Interviewer: The target is a DUF982 domain-containing protein from the Rhizobium/Agrobacterium group: MQTSWQKPVRVAFGHLGTEVINGPFEALALLTDRWPDMRGPHFVKARSACRAALDGRRTPEEARQHFEQAVSEAQLHLN

The starting binder is a nanobody, numbered sequentially along its chain: QVQLQESGGGLVQPGGSLRLSCSASGSIYSFFRMGWYRQALGKQRELVANISYSGSANYIDSVKGRFTISRDNAKNMVYLQMNSLKPEDTAVYFCNAKQLTLGPNFEVKTYWGQGTQVTVSS

Computed backbone of the complex, before any changes:
């Protein structure tokens, strides 16, 4: 699973620090491991798109777009 | 069954160096995060450093500039280069790895090694 994004996504957990996410594998891991309990439609789409990118059914950049939307939905973007 | 095995611990004088290694066996899945924790006598286990699959490293303040974490994804190895060692670095060092399984359900599993002793004494 050697897919990566040309530009990483930074995810901010407040005082818990910032994660640098470089592709669908790391994104899916973060969505599974540390995602807040408030799980909206963009969380669902991001999880599906990241899995699809790992399976070769979607592009890595399509998954990136959905992941960014999930980060914004969860309010985990940098201020 | 995933097993983590540490090596490279030992006794060293202050200012000395050690390189810890940890190998992970028993899995076909990649580890999205690997790292090192330590536990000094009478204290709680604390994070020392971790590193993501893509190589993004984090360190606690007390080891920044002295310790370097790295990993080899092809071999499922993680390393901790410890330079300028101080008596307060004396602890059992534990390897940690987090795995994402991509079966019908996504699961995160966390694994620990048995630990390796690092003693810094004059």
């Amino acid at each position: 699973m050697q897919t990566s994004w040309q530009k990483p996504v930074r995810v901010a957990f407040g005082h818990l620090g910032t994660e640098v996410i470089n592709g669908p594998f790391e994104a899916l891991a973060l969505l599974t491991d540390r995602w807040p309990d408030m799980r909206g439609p963009h969380f669902v789409k991001a999880r599906s798109a990241c899995r699809a990118a790992l399976d070769g059914r979607r592009t890595p950049e399509e998954a990136r777009q959905h992941f960014e939307q999930a980060v914004s939905e969860a309010q985990l973007h940098l201020n | 069954q995933v097993q983590l095995q540490e090596s490279g611990g030992g006794l060293v004088q202050p200012g000395g160096s050690l390189r810890l290694s940890c190998s992970a066996s028993g899995s076909i899945y990649s580890f999205f995060r690997m790292g090192w924790y330590r536990q000094a006598l009478g204290k709680q286990r604390e994070l020392v450093a971790n590193i993501s699959y893509s190589g993004s490293a984090n360190y606690i303040d007390s080891v920044k500039g002295r310790f370097t974490i790295s990993r080899d994804n092809a071999k499922n190895m993680v390393y901790l280069q410890m330079n300028s060692l101080k008596p307060e670095d004396t602890a059992v060092y534990f390897c940690n790895a987090k795995q994402l399984t991509l079966g019908p359900n996504f699961e995160v599993k966390t694994y620990w090694g048995q630990g390796t002793q690092v003693t810094v004494s004059s």

How does it sit?

Designer: Every structure and binding effect here is computed, not measured. The binder's Ser30 and Phe32 in CDR1, Tyr53 in CDR2 and Leu100 in CDR3 surround the target's helical Phe25. Binder Arg33 and Lys98 form salt bridges with target Glu19 and Asp33, respectively. This design is our reference until another improves on it.

Interviewer: Do tyrosine 53 to leucine and glycine 103 to arginine leave the target bound more firmly?

Designer: No, less firmly, by prediction. Leu53 still touches target Phe25 but loses the backbone hydrogen bond to Glu26, and binder Phe32 slips off Phe25. Arg103 finds no steady partner.

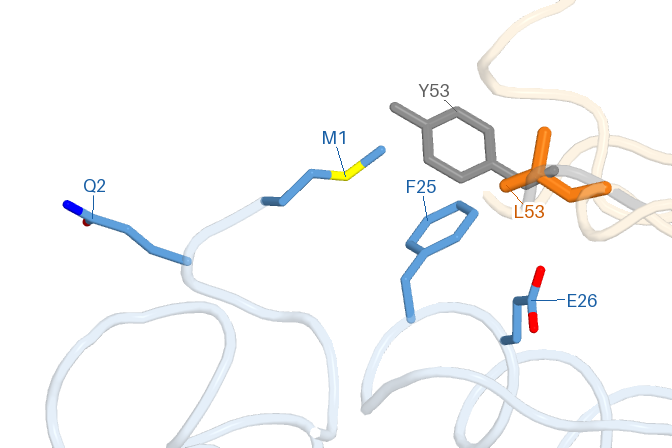
Tyrosine 53 to leucine near target Phe25 and Glu26, with the old side chain gray, the new orange and the target blue. These views use one predicted model apiece and draw its polar contacts as dashes; the text goes by what most predictions agree on, which may be fewer bonds.

Interviewer: How do arginine 33 to tyrosine and tyrosine 53 to asparagine affect complex formation?

Designer: It is predicted to be strongly disfavoured, with no reliable pose. The likely costs are the charge pairing with target Glu19 and the ring against Phe25.

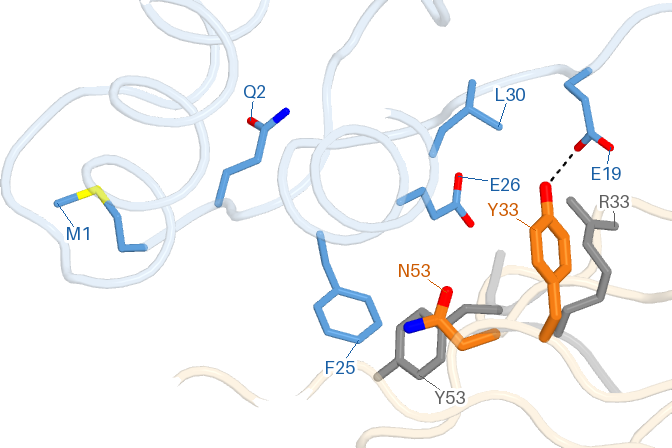
Arginine 33 to tyrosine and tyrosine 53 to asparagine, with target Glu19, Phe25 and Glu26.

Interviewer: Do serine 52 to histidine and valine 108 to tyrosine make the association less stable?

Designer: Yes, far less in the model, which cannot place the binder confidently. Ser52 grazes target Glu26 and Val108 rests on Thr32 and Asp33; rings may crowd either spot.

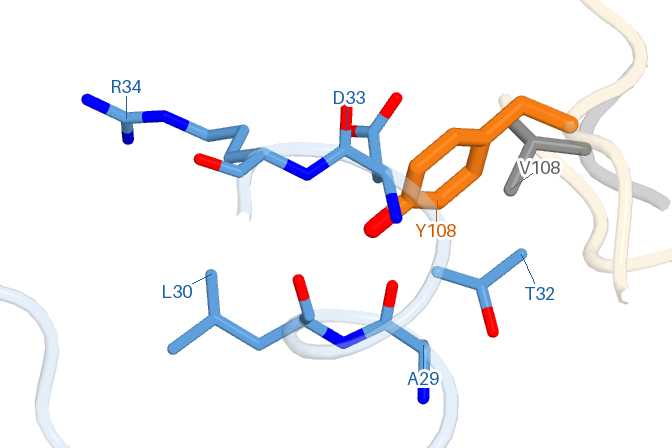
Valine 108 to tyrosine, overlaid on the earlier pose, near target Thr32 and Asp33.

Interviewer: Are tyrosine 53 to glutamine and leucine 100 to serine a gain or a loss?

Designer: A large predicted loss, leaving the pose uncertain. Leu100 lies against target Phe25, Leu28, Ala29 and Thr32, a mostly nonpolar patch that a small, polar serine probably cannot cover.

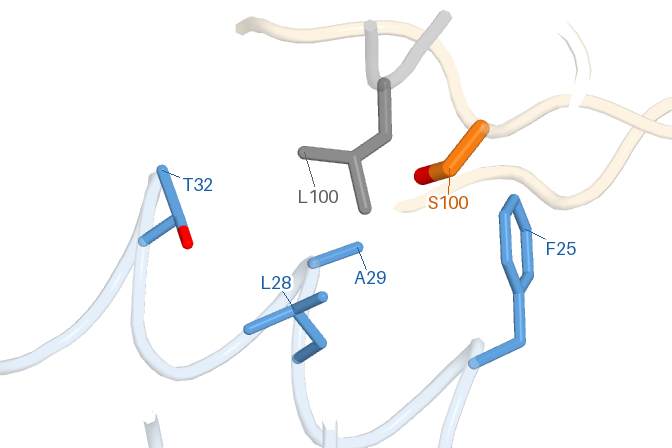
Leucine 100 to serine, with target Phe25, Leu28, Ala29 and Thr32.

Interviewer: With phenylalanine 106 to aspartate and valine 108 to alanine, is the target held more firmly?

Designer: No, about as firmly, by prediction, so the reference stays. Asp106 trades packing on target Leu28 for salt bridges with Arg47 and Arg51, while Ala108 keeps Asp33 but loses Thr32. Charge pairing may offset the lost packing.

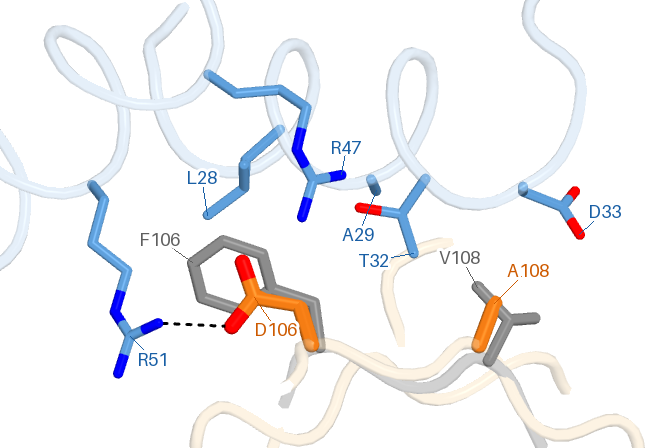
Phenylalanine 106 to aspartate and valine 108 to alanine, with target Thr32, Asp33, Arg47 and Arg51.

Interviewer: What do phenylalanine 32 to arginine and valine 108 to leucine do to complex formation?

Designer: The prediction strongly disfavours it, and no dependable pose emerges. Binder Phe32 covers target Phe25, Ala29 and Asp33, and burying a charge there is probably costly, though the longer Leu108 could contribute.

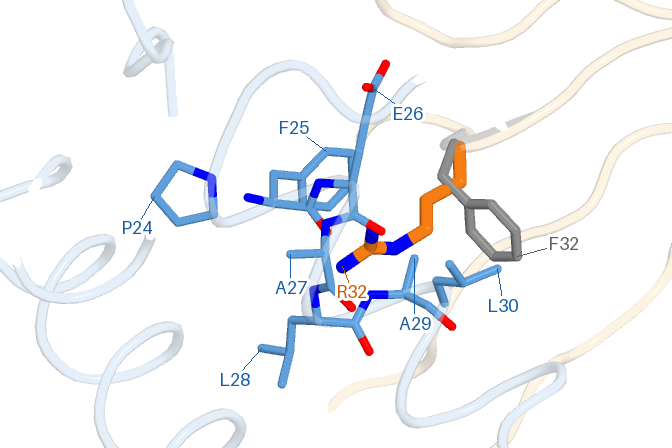
Phenylalanine 32 to arginine, overlaid on the earlier pose, near target Phe25 and Ala29.

Interviewer: Do phenylalanine 32 to leucine, serines 52 and 54 to glycine, and leucine 102 to phenylalanine destabilise the association?

Designer: Yes, severely in the model, with no trustworthy placement. The ring on target Phe25 goes, as does Ser54's hydroxyl beside Asn22 and Glu26, but this step cannot single out a cause.

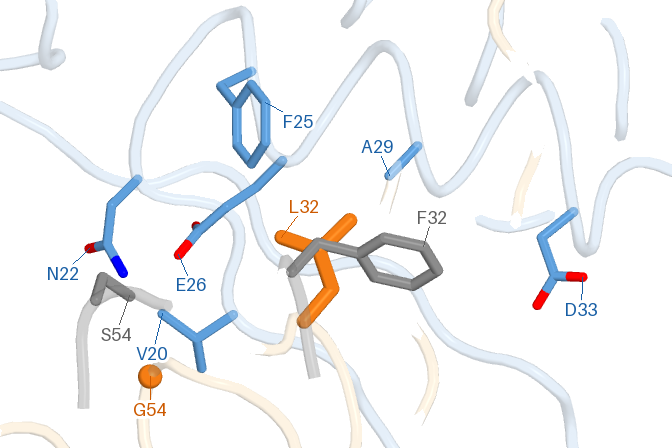
Phenylalanine 32 to leucine and serine 54 to glycine, with target Asn22, Phe25 and Glu26.

Interviewer: Gain or loss for serine 56 to threonine with leucine 100 to methionine?

Designer: A large predicted loss, without a settled pose. Ser56 only brushes target Val20 and Asn22, so I suspect methionine, which is nonpolar but lacks leucine's branched shape.

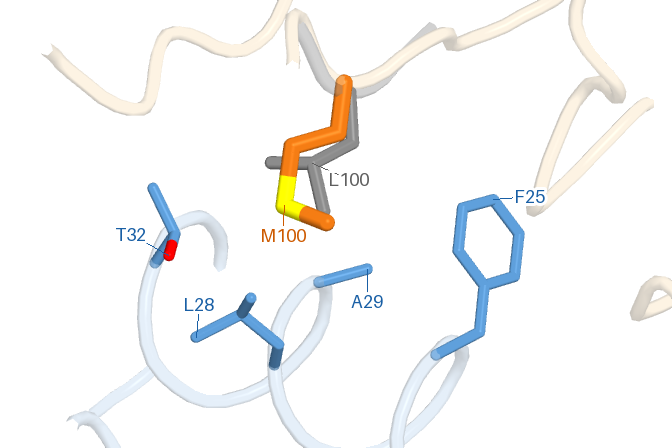
Leucine 100 to methionine, with target Phe25, Leu28, Ala29 and Thr32.

Interviewer: Do tyrosine 53 to asparagine and leucine 100 to tyrosine give a firmer hold?

Designer: No, a far weaker predicted hold, and the pose is unresolved. Both original residues touch target Phe25; one replacement may be too small and polar, the other too bulky.

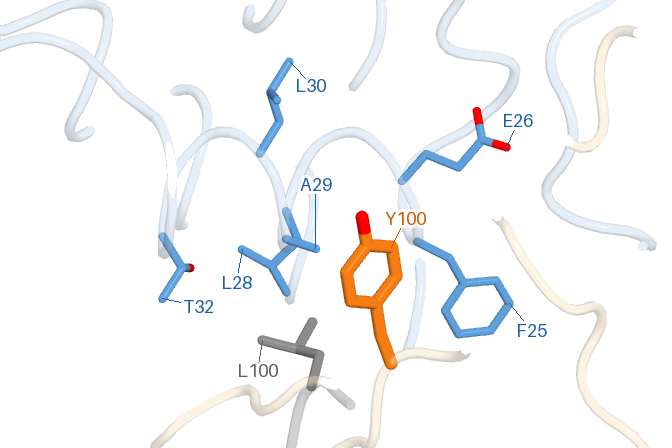
Leucine 100 to tyrosine, with target Phe25, Leu28 and Ala29.

Interviewer: Predict complex formation for serine 56 to asparagine, lysine 98 to arginine, leucine 102 to phenylalanine and phenylalanine 106 to valine.

Designer: It is predicted to be favoured, and this becomes the reference. Asn56 hydrogen-bonds to target Val20's backbone, and Arg98 keeps the Asp33 salt bridge. Phe102 packs on target Leu28 and Leu54, where leucine offered a backbone bond to Arg51. Val106 retains Leu28 and Arg51. Wider nonpolar coverage plausibly helps, despite binder Arg33 nearing target Arg34, but no mutation earns the credit alone.

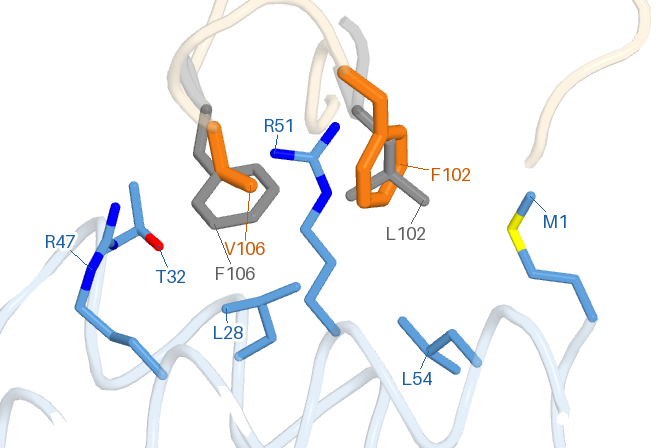
Leucine 102 to phenylalanine and phenylalanine 106 to valine, with target Leu28, Arg51 and Leu54.

Interviewer: Do tyrosine 53 to aspartate and glycine 103 to lysine make the association less stable?

Designer: Yes, much less in the model, with no credible pose. Gly103's backbone bonds to target Arg51 in this reference. Lysine there, and aspartate near target Glu26, may each meet repulsion from a like charge.

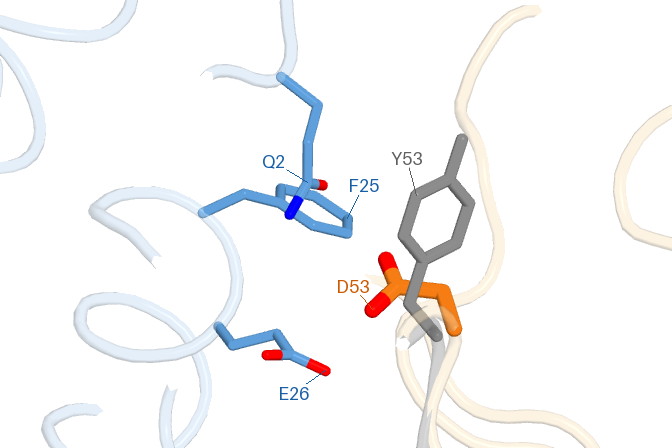
Tyrosine 53 to aspartate, overlaid on the earlier pose, near target Phe25 and Glu26.

Interviewer: Are leucine 100 to isoleucine and valine 106 to tyrosine a gain or a loss?

Designer: A predicted loss. Isoleucine, branching nearer the backbone, keeps target Leu28 and Ala29 but misses Phe25 and Thr32. Tyr106 adds Arg47, yet binder Phe102 leaves target Leu54 and Gly103 loses its hydrogen bond.

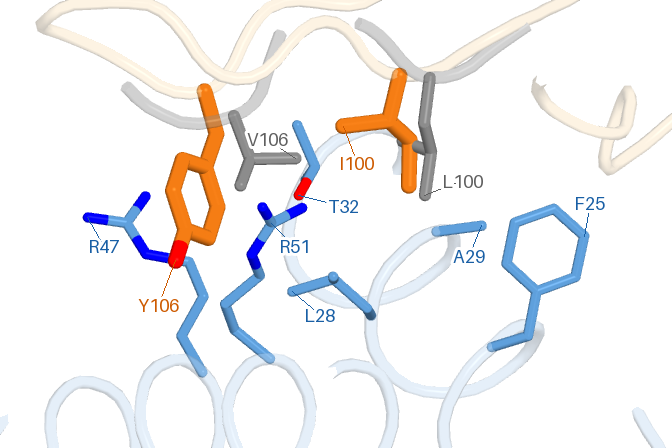
Leucine 100 to isoleucine and valine 106 to tyrosine, with target Phe25, Leu28, Arg47 and Arg51.

Interviewer: Is binding firmer with arginine 33 to lysine, tyrosine 53 to glycine, serine 54 to asparagine and asparagine 58 to tyrosine?

Designer: No, it is predicted to be less firm. Lys33 drops the salt bridge with target Glu19, and Gly53 leaves Phe25. Asn54's hydrogen bonds to target Val20 and Glu26, and Tyr58's packing on Leu16, apparently cannot compensate.

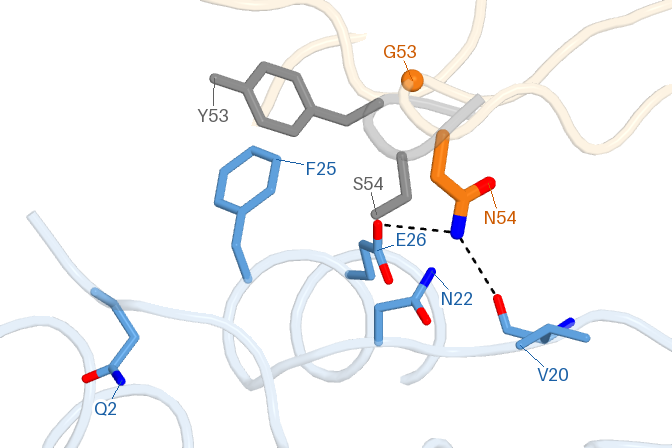
Tyrosine 53 to glycine and serine 54 to asparagine, with target Val20, Phe25 and Glu26.

Interviewer: How do serine 30 to proline and alanine 57 to threonine affect complex formation?

Designer: The prediction favours it, making this the reference. Pro30 touches target Phe25 as serine did, and position 57 still has no steady contact, while binder Asn56 gains packing on target Glu19 and Val20. Proline may also stiffen CDR1.

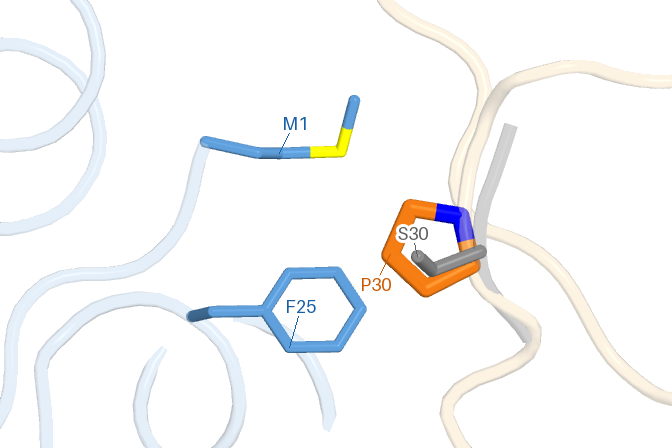
Serine 30 to proline, with target Met1 and Phe25.

Interviewer: Do serine 54 to glycine and glutamate 107 to glycine destabilise the association?

Designer: No, it is predicted to become more stable, and both carry forward. Position 54 loses its hydrogen bonds to target Asn22 and Glu26, binder Ser52 and Tyr53 lose theirs to Glu26, and position 107 still only grazes Thr32. The contacts don't explain the gain.

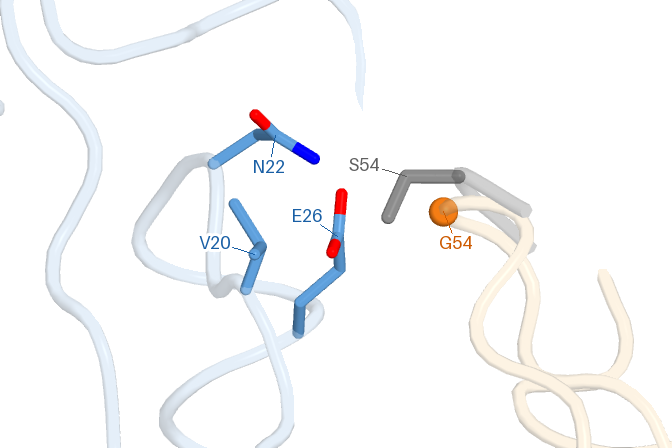
Serine 54 to glycine, with target Asn22 and Glu26.

Interviewer: Gain or loss for arginine 33 to glycine with arginine 98 to leucine?

Designer: A predicted loss. The salt bridges to target Glu19 and Asp33 disappear, which seems to outweigh relief from target Arg34's like charge and Val106's new contact with Thr32.

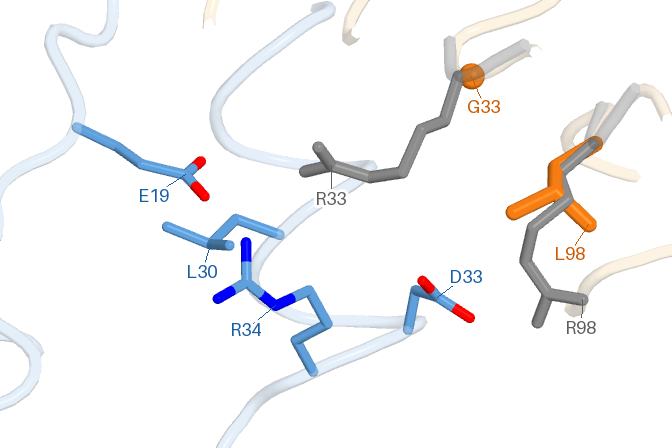
Arginine 33 to glycine and arginine 98 to leucine, with target Glu19, Asp33 and Arg34.

Interviewer: Do tyrosine 53 to asparagine and leucine 100 to valine hold the target more firmly?

Designer: No, far less firmly by prediction, with no convincing pose. Both shorten side chains that reach target Phe25, probably leaving it poorly covered.

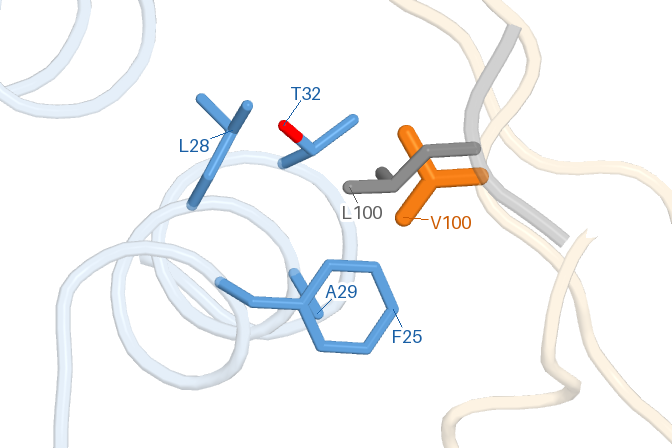
Leucine 100 to valine, with target Phe25, Leu28, Ala29 and Thr32.

Interviewer: What about complex formation with proline 30 to isoleucine and leucine 100 to tyrosine?

Designer: It is predicted to be heavily disfavoured, and placement is uncertain. Tyr100 again accompanies a steep drop, suggesting crowding against the target helix, although losing Pro30 beside Phe25 may matter too.

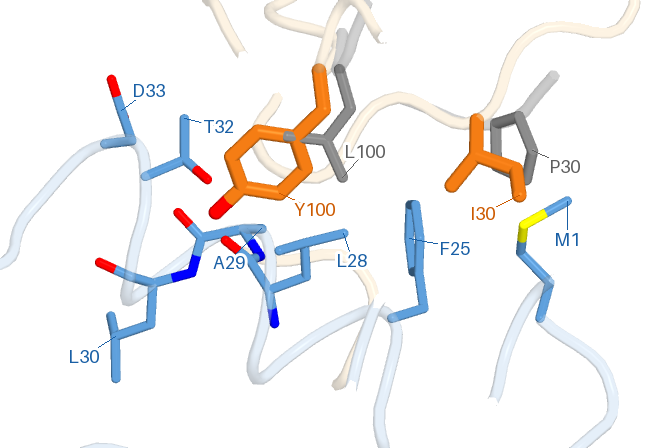
Proline 30 to isoleucine and leucine 100 to tyrosine, overlaid on the earlier pose, near target Phe25 and Ala29.

Interviewer: Do asparagine 56 to phenylalanine and leucine 100 to tryptophan make the association less stable?

Designer: Yes, far less in the model, with no reliable pose. Phenylalanine's side chain cannot hydrogen-bond to target Val20, and tryptophan probably overfills leucine's space.

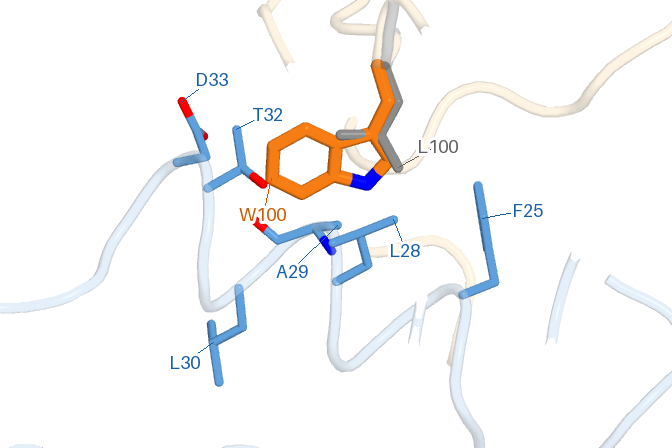
Leucine 100 to tryptophan, overlaid on the earlier pose, near target Phe25, Leu28 and Ala29.

Interviewer: Which design comes out best?

Designer: The reference carrying Pro30, Gly54, Asn56, Thr57, Arg98, Phe102, Val106 and Gly107. It is predicted to bind far better than the start, with a confidently modelled interface: QVQLQESGGGLVQPGGSLRLSCSASGSIYPFFRMGWYRQALGKQRELVANISYGGNTNYIDSVKGRFTISRDNAKNMVYLQMNSLKPEDTAVYFCNARQLTFGPNVGVKTYWGQGTQVTVSS

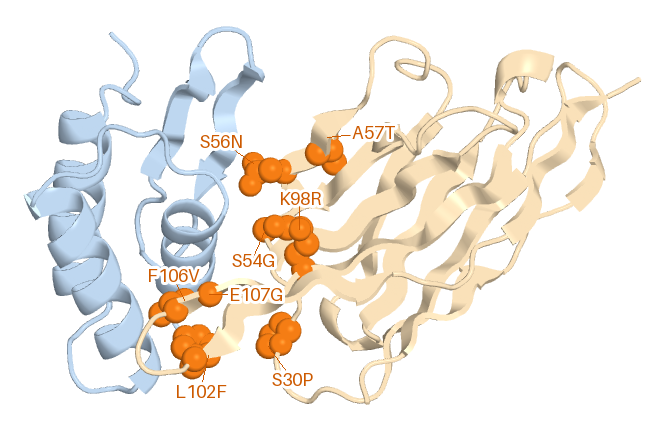
The final complex, target pale blue and binder pale orange, with side chains that differ from the start as orange spheres.

Interviewer: What does this target want from a binder?

Designer: The predictions favour nonpolar cover for target Phe25, from binder Tyr29, Pro30, Phe32, Tyr53 and Leu100, extended by Phe102 and Val106 over target Leu28 and by Phe102 onto Leu54. Around that core, they favour binder arginines at 33 and 98 for target Glu19 and Asp33, Asn56 for Val20's backbone, and Gly103 beside Arg51. Binder Ser54's hydrogen bonds appear dispensable.

Mutations always come in groups, so individual blame is inferred. Still, the predictions argue against losing the salt bridges, adding positive charge at binder position 103, enlarging Val108 or removing the rings of Phe32 and Tyr53. They also favour keeping Leu100, since every variant replacing it fares worse, whether the substitute is smaller, larger or merely shaped differently.